# Editing a nanobody against a Vibrionales GNAT family N-acetyltransferase

The starting design is a 124-residue nanobody whose CDR loops settle across a helix and a strand of its target, a GNAT family N-acetyltransferase from Vibrionales. Every structure and binding effect here is predicted rather than measured.

The target, possibly one domain of the protein: MLKIKIDLHKEEISWVTEIRQLNSDILHRHILPKLQHHSYLIDFEFNERESIGTIVSGNGNTLGHFTLL

The starting nanobody: QVQLVETGGGLVQPGGSLRLSCAASGFYFGLYDMGWARQVPGKGLEWVSYISSAGNPYYQSSVKGRFTISRDNAKSTVYLQMNSLKPEDTAVYYCARIKAGPSPEDIVEAAAYWGQGTQVTVSS

The two are predicted to dock like this:
Amino acid sequence: MLKIKIDLHKEEISWVTEIRQLNSDILHRHILPKLQHHSYLIDFEFNERESIGTIVSGNGNTLGHFTLL
Amino acid sequence: QVQLVETGGGLVQPGGSLRLSCAASGFYFGLYDMGWARQVPGKGLEWVSYISSAGNPYYQSSVKGRFTISRDNAKSTVYLQMNSLKPEDTAVYYCARIKAGPSPEDIVEAAAYWGQGTQVTVSS
């Protein structure tokens, strides 16, 4: 099990959860229910060295971040 | 930097088979959904197949039952096994890294990065 911290900027929330794998299906299931907009296309950028990821909208805007703990 | 390199295209007779490979580098492969699209001569891009980061495959109706998408996360590679090929399958096939979304039909719109393409020609 991996622990991740997820921060959503516009929603002003942060939480920690456990996941079996770091993949977009799992991240999407944790993030989508907490987003306050109707766009479902999101992308992720992940820095393996720093274990920090960025959550990006289809328009290129940063929605938040996630960190492997 | 993100790189996707397709290989395995070629000339094949109707009813034949080809296996396409897409070697990925420059990103954490297991995080992302991956897919194949094709450009038929004189037409735009159309989606072919999509495989989620969890390994769930999806197919356009015209290729379902004939094509099989798979991924090997340890090798950072996506495959497209194409059986029972038809002349209408003739196209340049592109591998893509896909933004996360609710619909596999959005592959062409959702693709963030594309490979250079590999030509598949089905002709007698």

Numbering is sequential along each chain, without an antibody scheme. In CDR1, Y28, L31 and Y32 cover a hydrophobic patch formed by target L22, F44 and F46. CDR2 hydrogen-bonds to target N23, S24 and D25, where the helix begins. In CDR3, A100 pairs its backbone with that of target I42, while R97 forms salt bridges to target D43 and E45.

Each mutant is built on, and compared with, the best design so far: the incumbent.

## L31M and D33H

The predicted effect of L31M with D33H on binding is negative. L31 rests against target L22, N23 and F44, while D33 hydrogen-bonds to target S24 near the like-charged D25. The mutant has no reliable binding arrangement, and neither edit can be blamed alone.

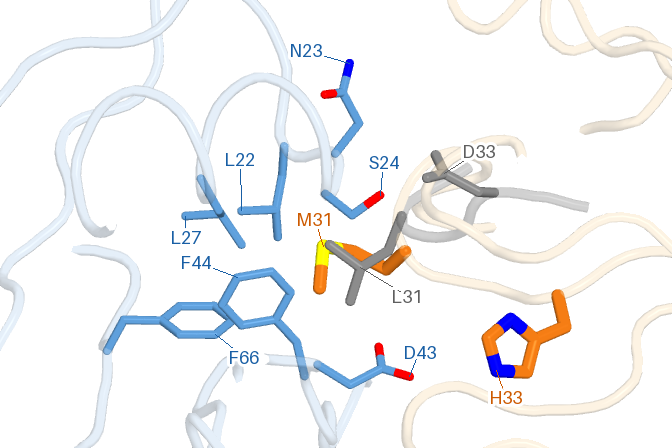
L31M and D33H near target L22, S24 and F44, with old side chains gray, new ones orange and target residues blue. The close-ups each come from a single predicted structure, whose polar contacts are dashed; the text goes by what most predictions agree on, which may be fewer bonds.

## L31I

Incorporating L31I is expected to reduce affinity. Isoleucine branches closer to the backbone than leucine, which might disturb the main-chain hydrogen bonds to target S24, but the modelled complex is too uncertain to tell.

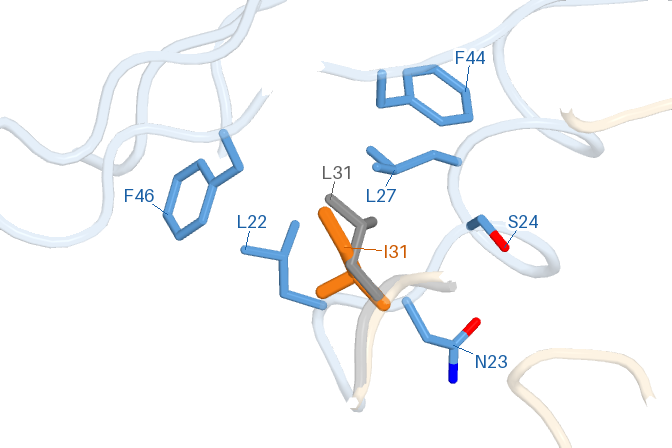
L31I beside target L22, S24 and F44.

## L31N

The L31N substitution reduces predicted affinity for the target. Its new contacts are unresolved, though a polar amide is plausibly a poor replacement for leucine against target L22 and F44.

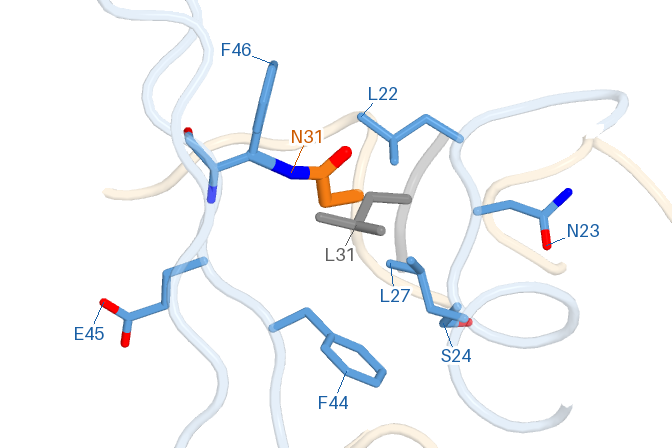
L31N beside target L22, F44 and F46.

## L31I and S53R

The computed effect of L31I with S53R is negative. The small S53 hydrogen-bonds around target N23, S24 and D25, where arginine may not fit. The mutant cannot be placed confidently, however, and L31I also loses by itself.

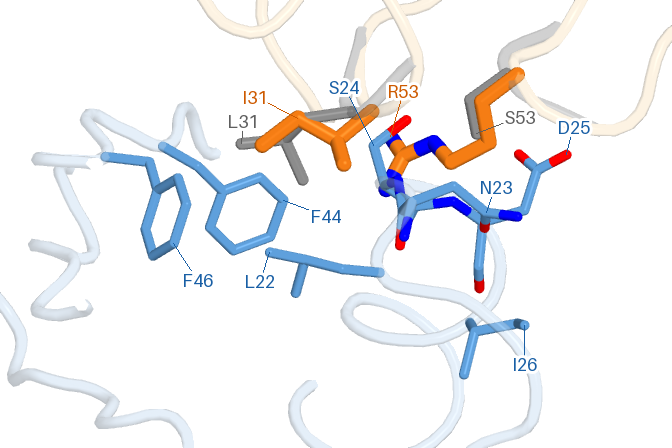
L31I and S53R laid onto the incumbent's pose, near target N23, S24 and D25.

## G30L and S53R

Incorporating G30L and S53R is predicted to lower affinity. G30 only grazes target L22 and N23, and both edits add bulk near the start of the helix. Crowding is possible, but there is no dependable pose to confirm it.

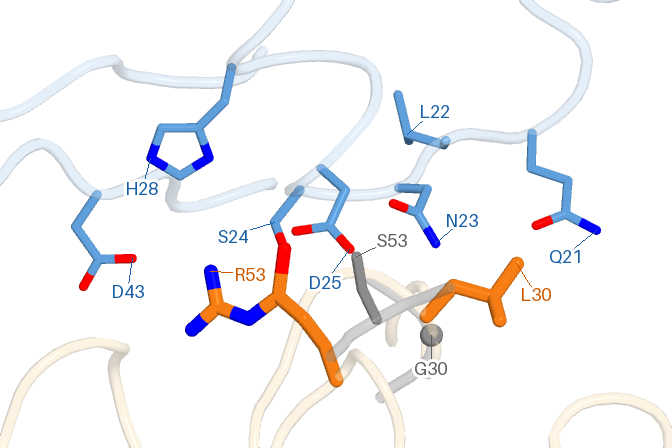
G30L and S53R near target L22, N23 and D25.

## G30T and G101F

The G30T and G101F substitutions reduce modelled affinity. Like G30, G101 makes little contact, brushing target Y40 and L41. The loops may need glycine's flexibility, although the mutant's placement is uncertain.

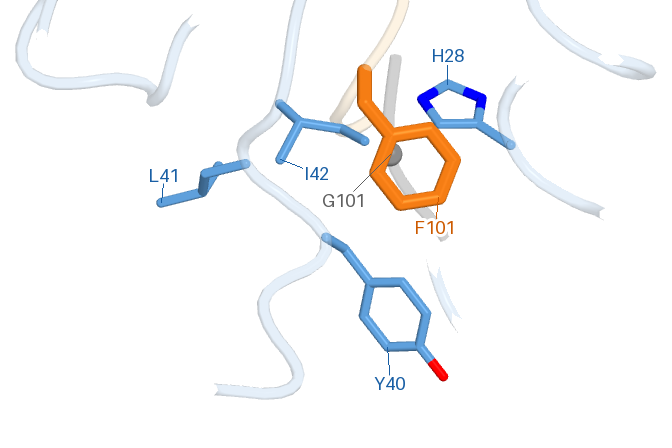
G101F near target H28, Y40 and L41.

## L31I and P102G

The predicted effect of L31I with P102G is positive, and this mutant becomes the incumbent. I31 keeps the backbone bonds to target S24 and trades contact with target F44 for F46. G102 gives up proline's contact with target Y40 and just skims L41. Binder A100 now meets target S24, while Y28 leaves target L22, and D33 and S52 lose their hydrogen bonds to the helix.

Since L31I alone loses, P102G makes the difference alongside it, perhaps by letting CDR3 relax.

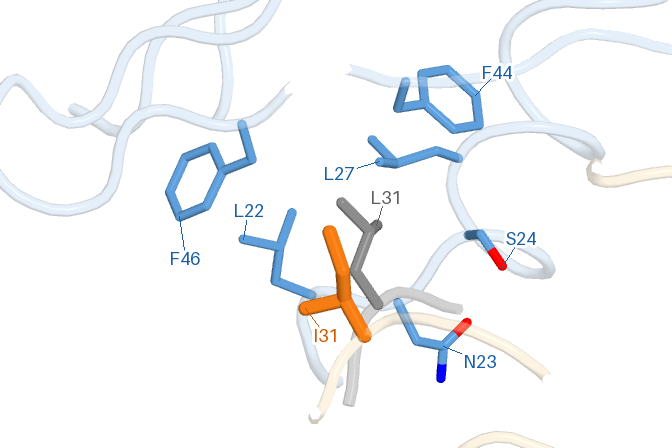
L31I among target L22, S24, F44 and F46.

## Y28L

Incorporating Y28L is expected to cut affinity sharply. Tyrosine lies against target F46 and E48, and the leucine mutant finds no convincing pose. The ring's reach and flat face probably matter here.

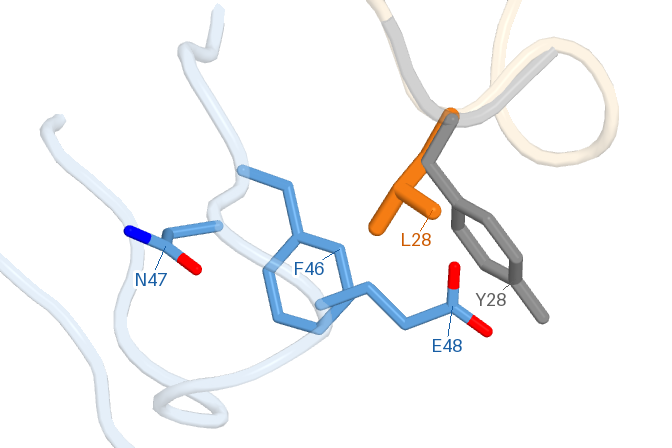
Y28L laid onto the incumbent's pose, near target F46 and E48.

## S52R

The S52R substitution reduces predicted affinity. Serine hardly reaches target D25, whereas arginine forms a salt bridge with it. That looks favorable, so the contacts do not explain the loss.

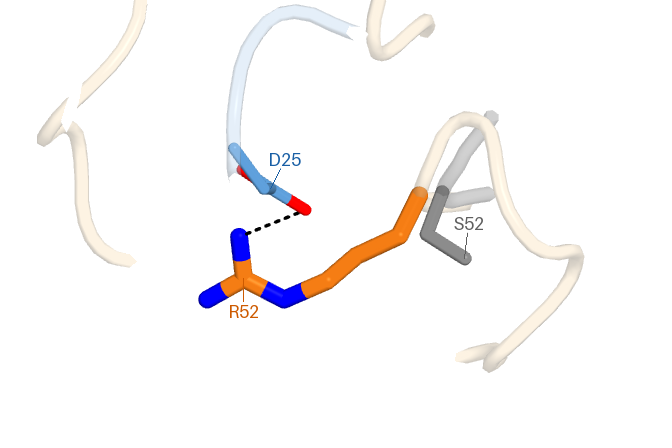
S52R beside target D25.

## Y113K

The modelled effect of Y113K on binding is negative. Tyrosine hydrogen-bonds to target E45, but lysine makes no lasting contact despite its complementary charge. The rigid ring may be better at holding a donor in place.

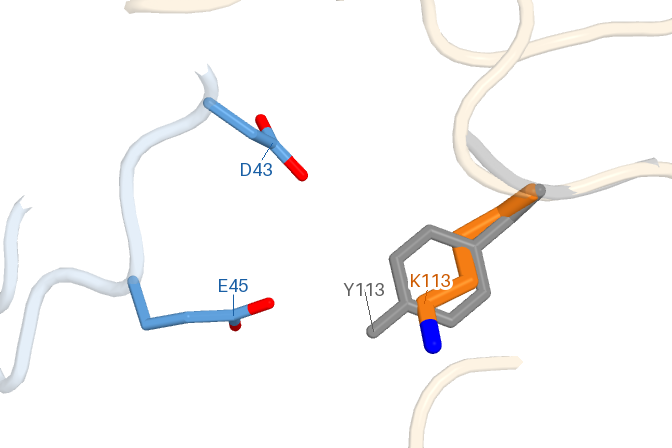
Y113K near target D43 and E45.

## D33N

Incorporating D33N is predicted to boost affinity, and the edit is carried forward. Aspartate puts a negative charge next to target D25. Asparagine, similar in size but neutral, hydrogen-bonds to it instead, apparently turning repulsion into attraction.

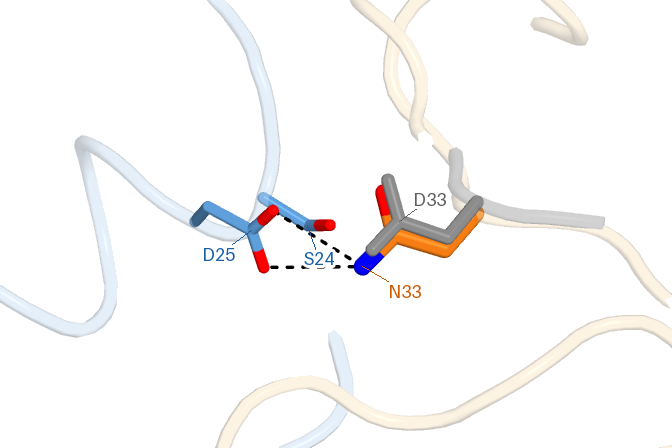
D33N beside target S24 and D25.

## Y32H

The Y32H substitution greatly reduces computed affinity. Tyrosine both leans on target F44 and hydrogen-bonds to its backbone. With histidine the nanobody sits differently, and H32 meets target F46 and E48. The shorter side chain seems unable to do both of tyrosine's jobs.

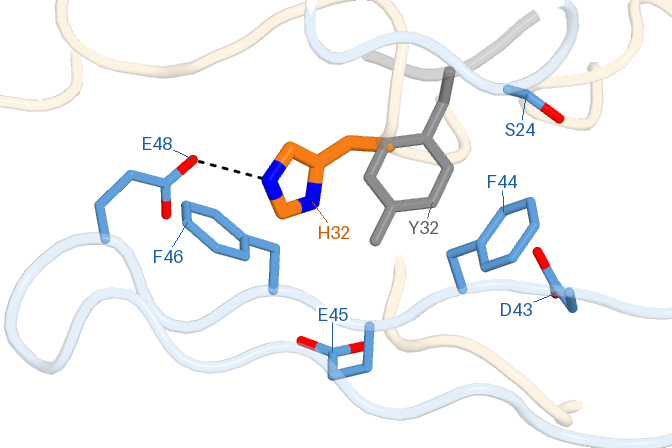
Y32H near target F44, F46 and E48.

## S52R in the N33 background

The predicted effect of S52R on this incumbent is strongly negative. Serine lies at the fringe of target D25, while arginine, in an altered pose, touches target L41 and forms a salt bridge with D43. The new charge pair may come at the expense of the original fit.

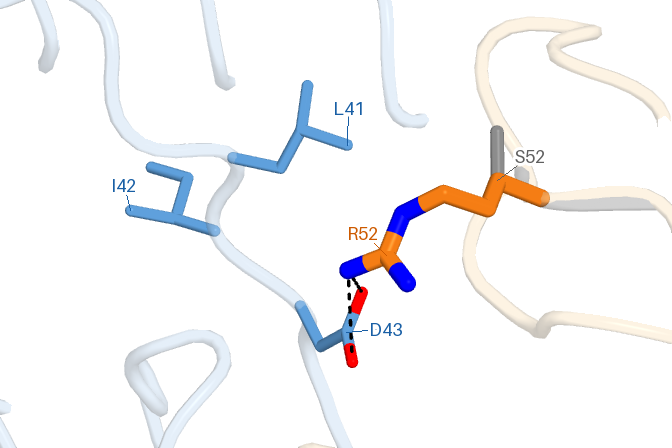
S52R near target L41 and D43, with the old binder laid onto the new pose.

## I31M

Incorporating I31M is expected to raise affinity, making this mutant the incumbent. Methionine keeps the contacts with target L22, N23 and S24 and adds F44, F46 and F66. Its long, flexible side chain appears well suited to reaching among these rings. Elsewhere, Y28 regains target L22 and S53 hydrogen-bonds to target N23, while K99 loses its packing against target G58.

Methionine here loses earlier when paired with D33H, which could reflect either the histidine or the different background.

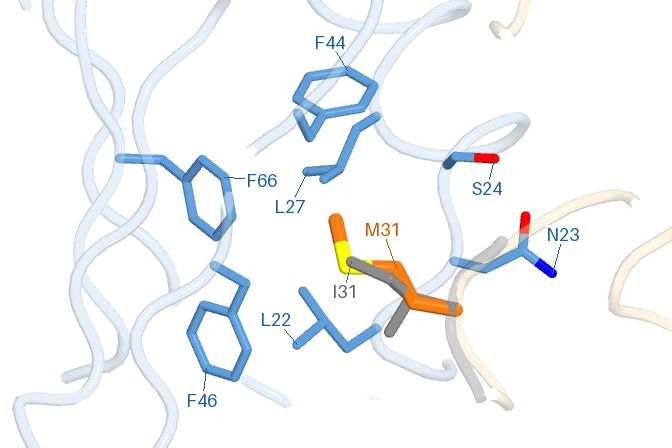
I31M among target L22, F44, F46 and F66.

## R97N

The R97N substitution severely reduces predicted affinity. Arginine bridges target D43 and E45 and hydrogen-bonds to the backbone of F44 between them, and asparagine holds none of these. Y32 also loses its packing with target F44, and Y113 its bond to target E45, suggesting that R97 steadies its neighbors.

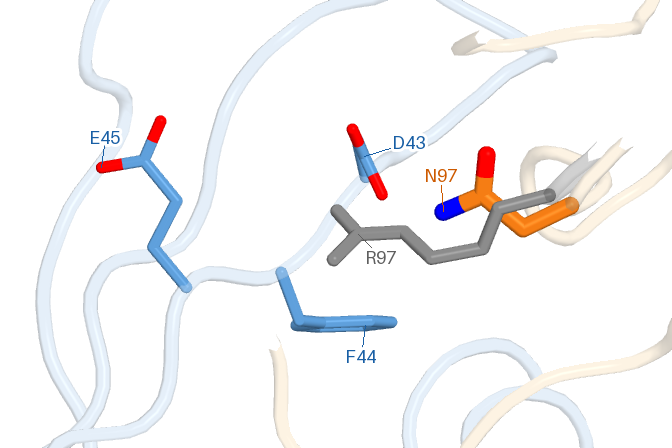
R97N facing target D43, F44 and E45.

## G30R and N33M

The computed effect of G30R with N33M is strongly negative. R30 finds no stable partner where glycine grazes target L22, and M33 cannot supply the hydrogen bond to target D25. Binder S53 gains packing with target N23, but A110 leaves target L41. The missing hydrogen bond is a plausible cause, though the edits are not separated.

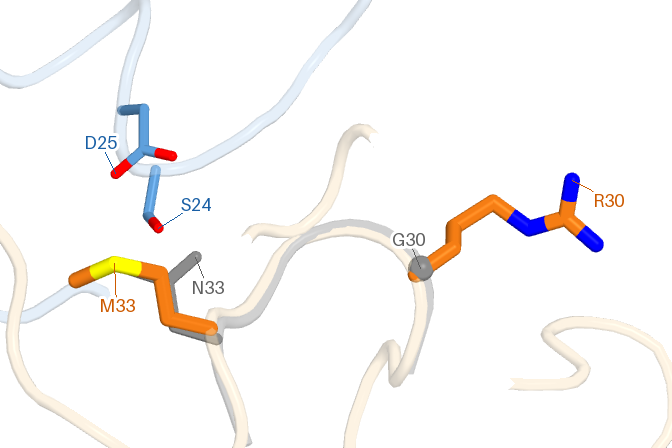
G30R and N33M with target S24 and D25.

## A100P

Incorporating A100P is predicted to reduce affinity greatly. Proline keeps alanine's contacts with target S24 and H28 and adds F44, but the backbone bond to target I42 disappears, probably because proline has no amide hydrogen. Although Y32 and N33 pick up other contacts, M31 withdraws from target F46 and F66, and Y32 no longer rests on target F44.

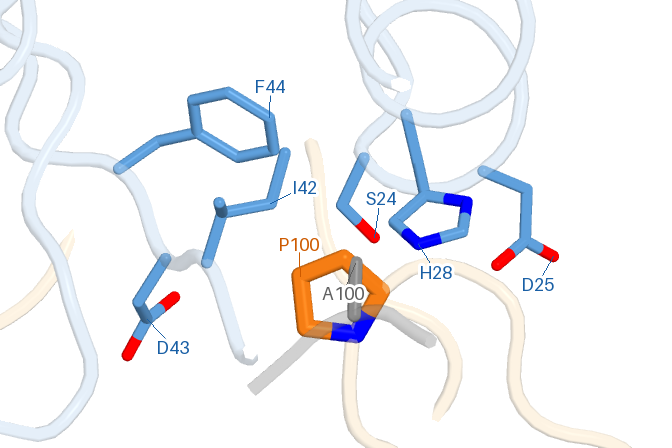
A100P near target S24, H28, I42 and F44.

## Y32N and N33D

The Y32N and N33D substitutions sharply reduce modelled affinity, and no trustworthy pose emerges. One edit removes the ring that lies on target F44, and the other restores a negative charge beside target D25. Either or both may be responsible.

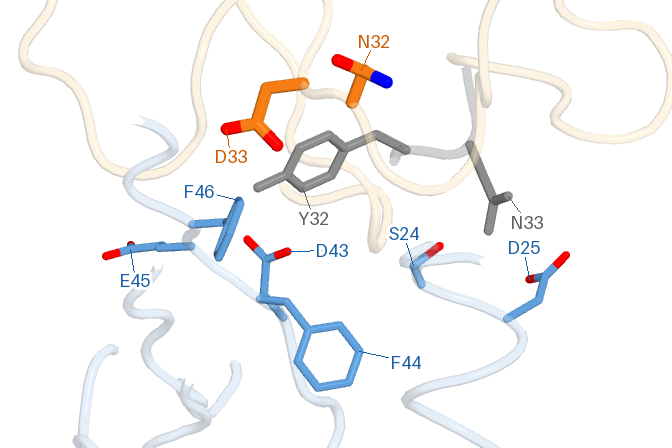
Y32N and N33D near target D25 and F44.

## The final design: L31M, D33N and P102G

The best design overall is the I31M mutant, which differs from the start by L31M, D33N and P102G. It is predicted to bind far better than the start, with a confidently modelled interface.

Its sequence: QVQLVETGGGLVQPGGSLRLSCAASGFYFGMYNMGWARQVPGKGLEWVSYISSAGNPYYQSSVKGRFTISRDNAKSTVYLQMNSLKPEDTAVYYCARIKAGGSPEDIVEAAAYWGQGTQVTVSS

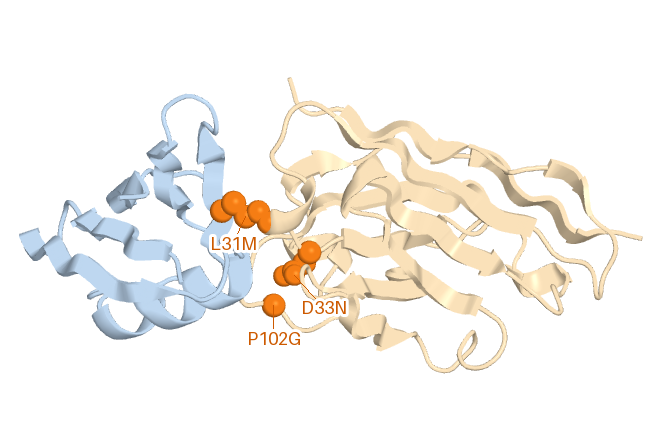
The final complex, with the target pale blue, the binder pale orange and the changes L31M, D33N and P102G as orange spheres.

## What this target wants from a binder

The predictions favor a CDR1 that fills the target's hydrophobic patch. Methionine at binder position 31 reaches target F44, F46 and F66, supported by tyrosines at 28 and 32. Along the target's acidic strand, they favor arginine at binder position 97, tyrosine at 113, and a residue at 100, such as alanine, whose backbone can bond to target I42. Beside the helix, they favor a neutral hydrogen-bond donor at binder position 33 and small serines at 52 and 53. Glycine at 102 helps, at least alongside I31.

They disfavor a negative charge facing target D25, smaller replacements for binder Y28, Y32 or R97, proline at 100 and arginine at 52. Mutants that enlarge binder G30, S53 or G101 also lose, though always with a second edit present. Acidic as this site is, no mutant that adds arginine or lysine improves predicted binding, so a positive charge seems useful only where it fits.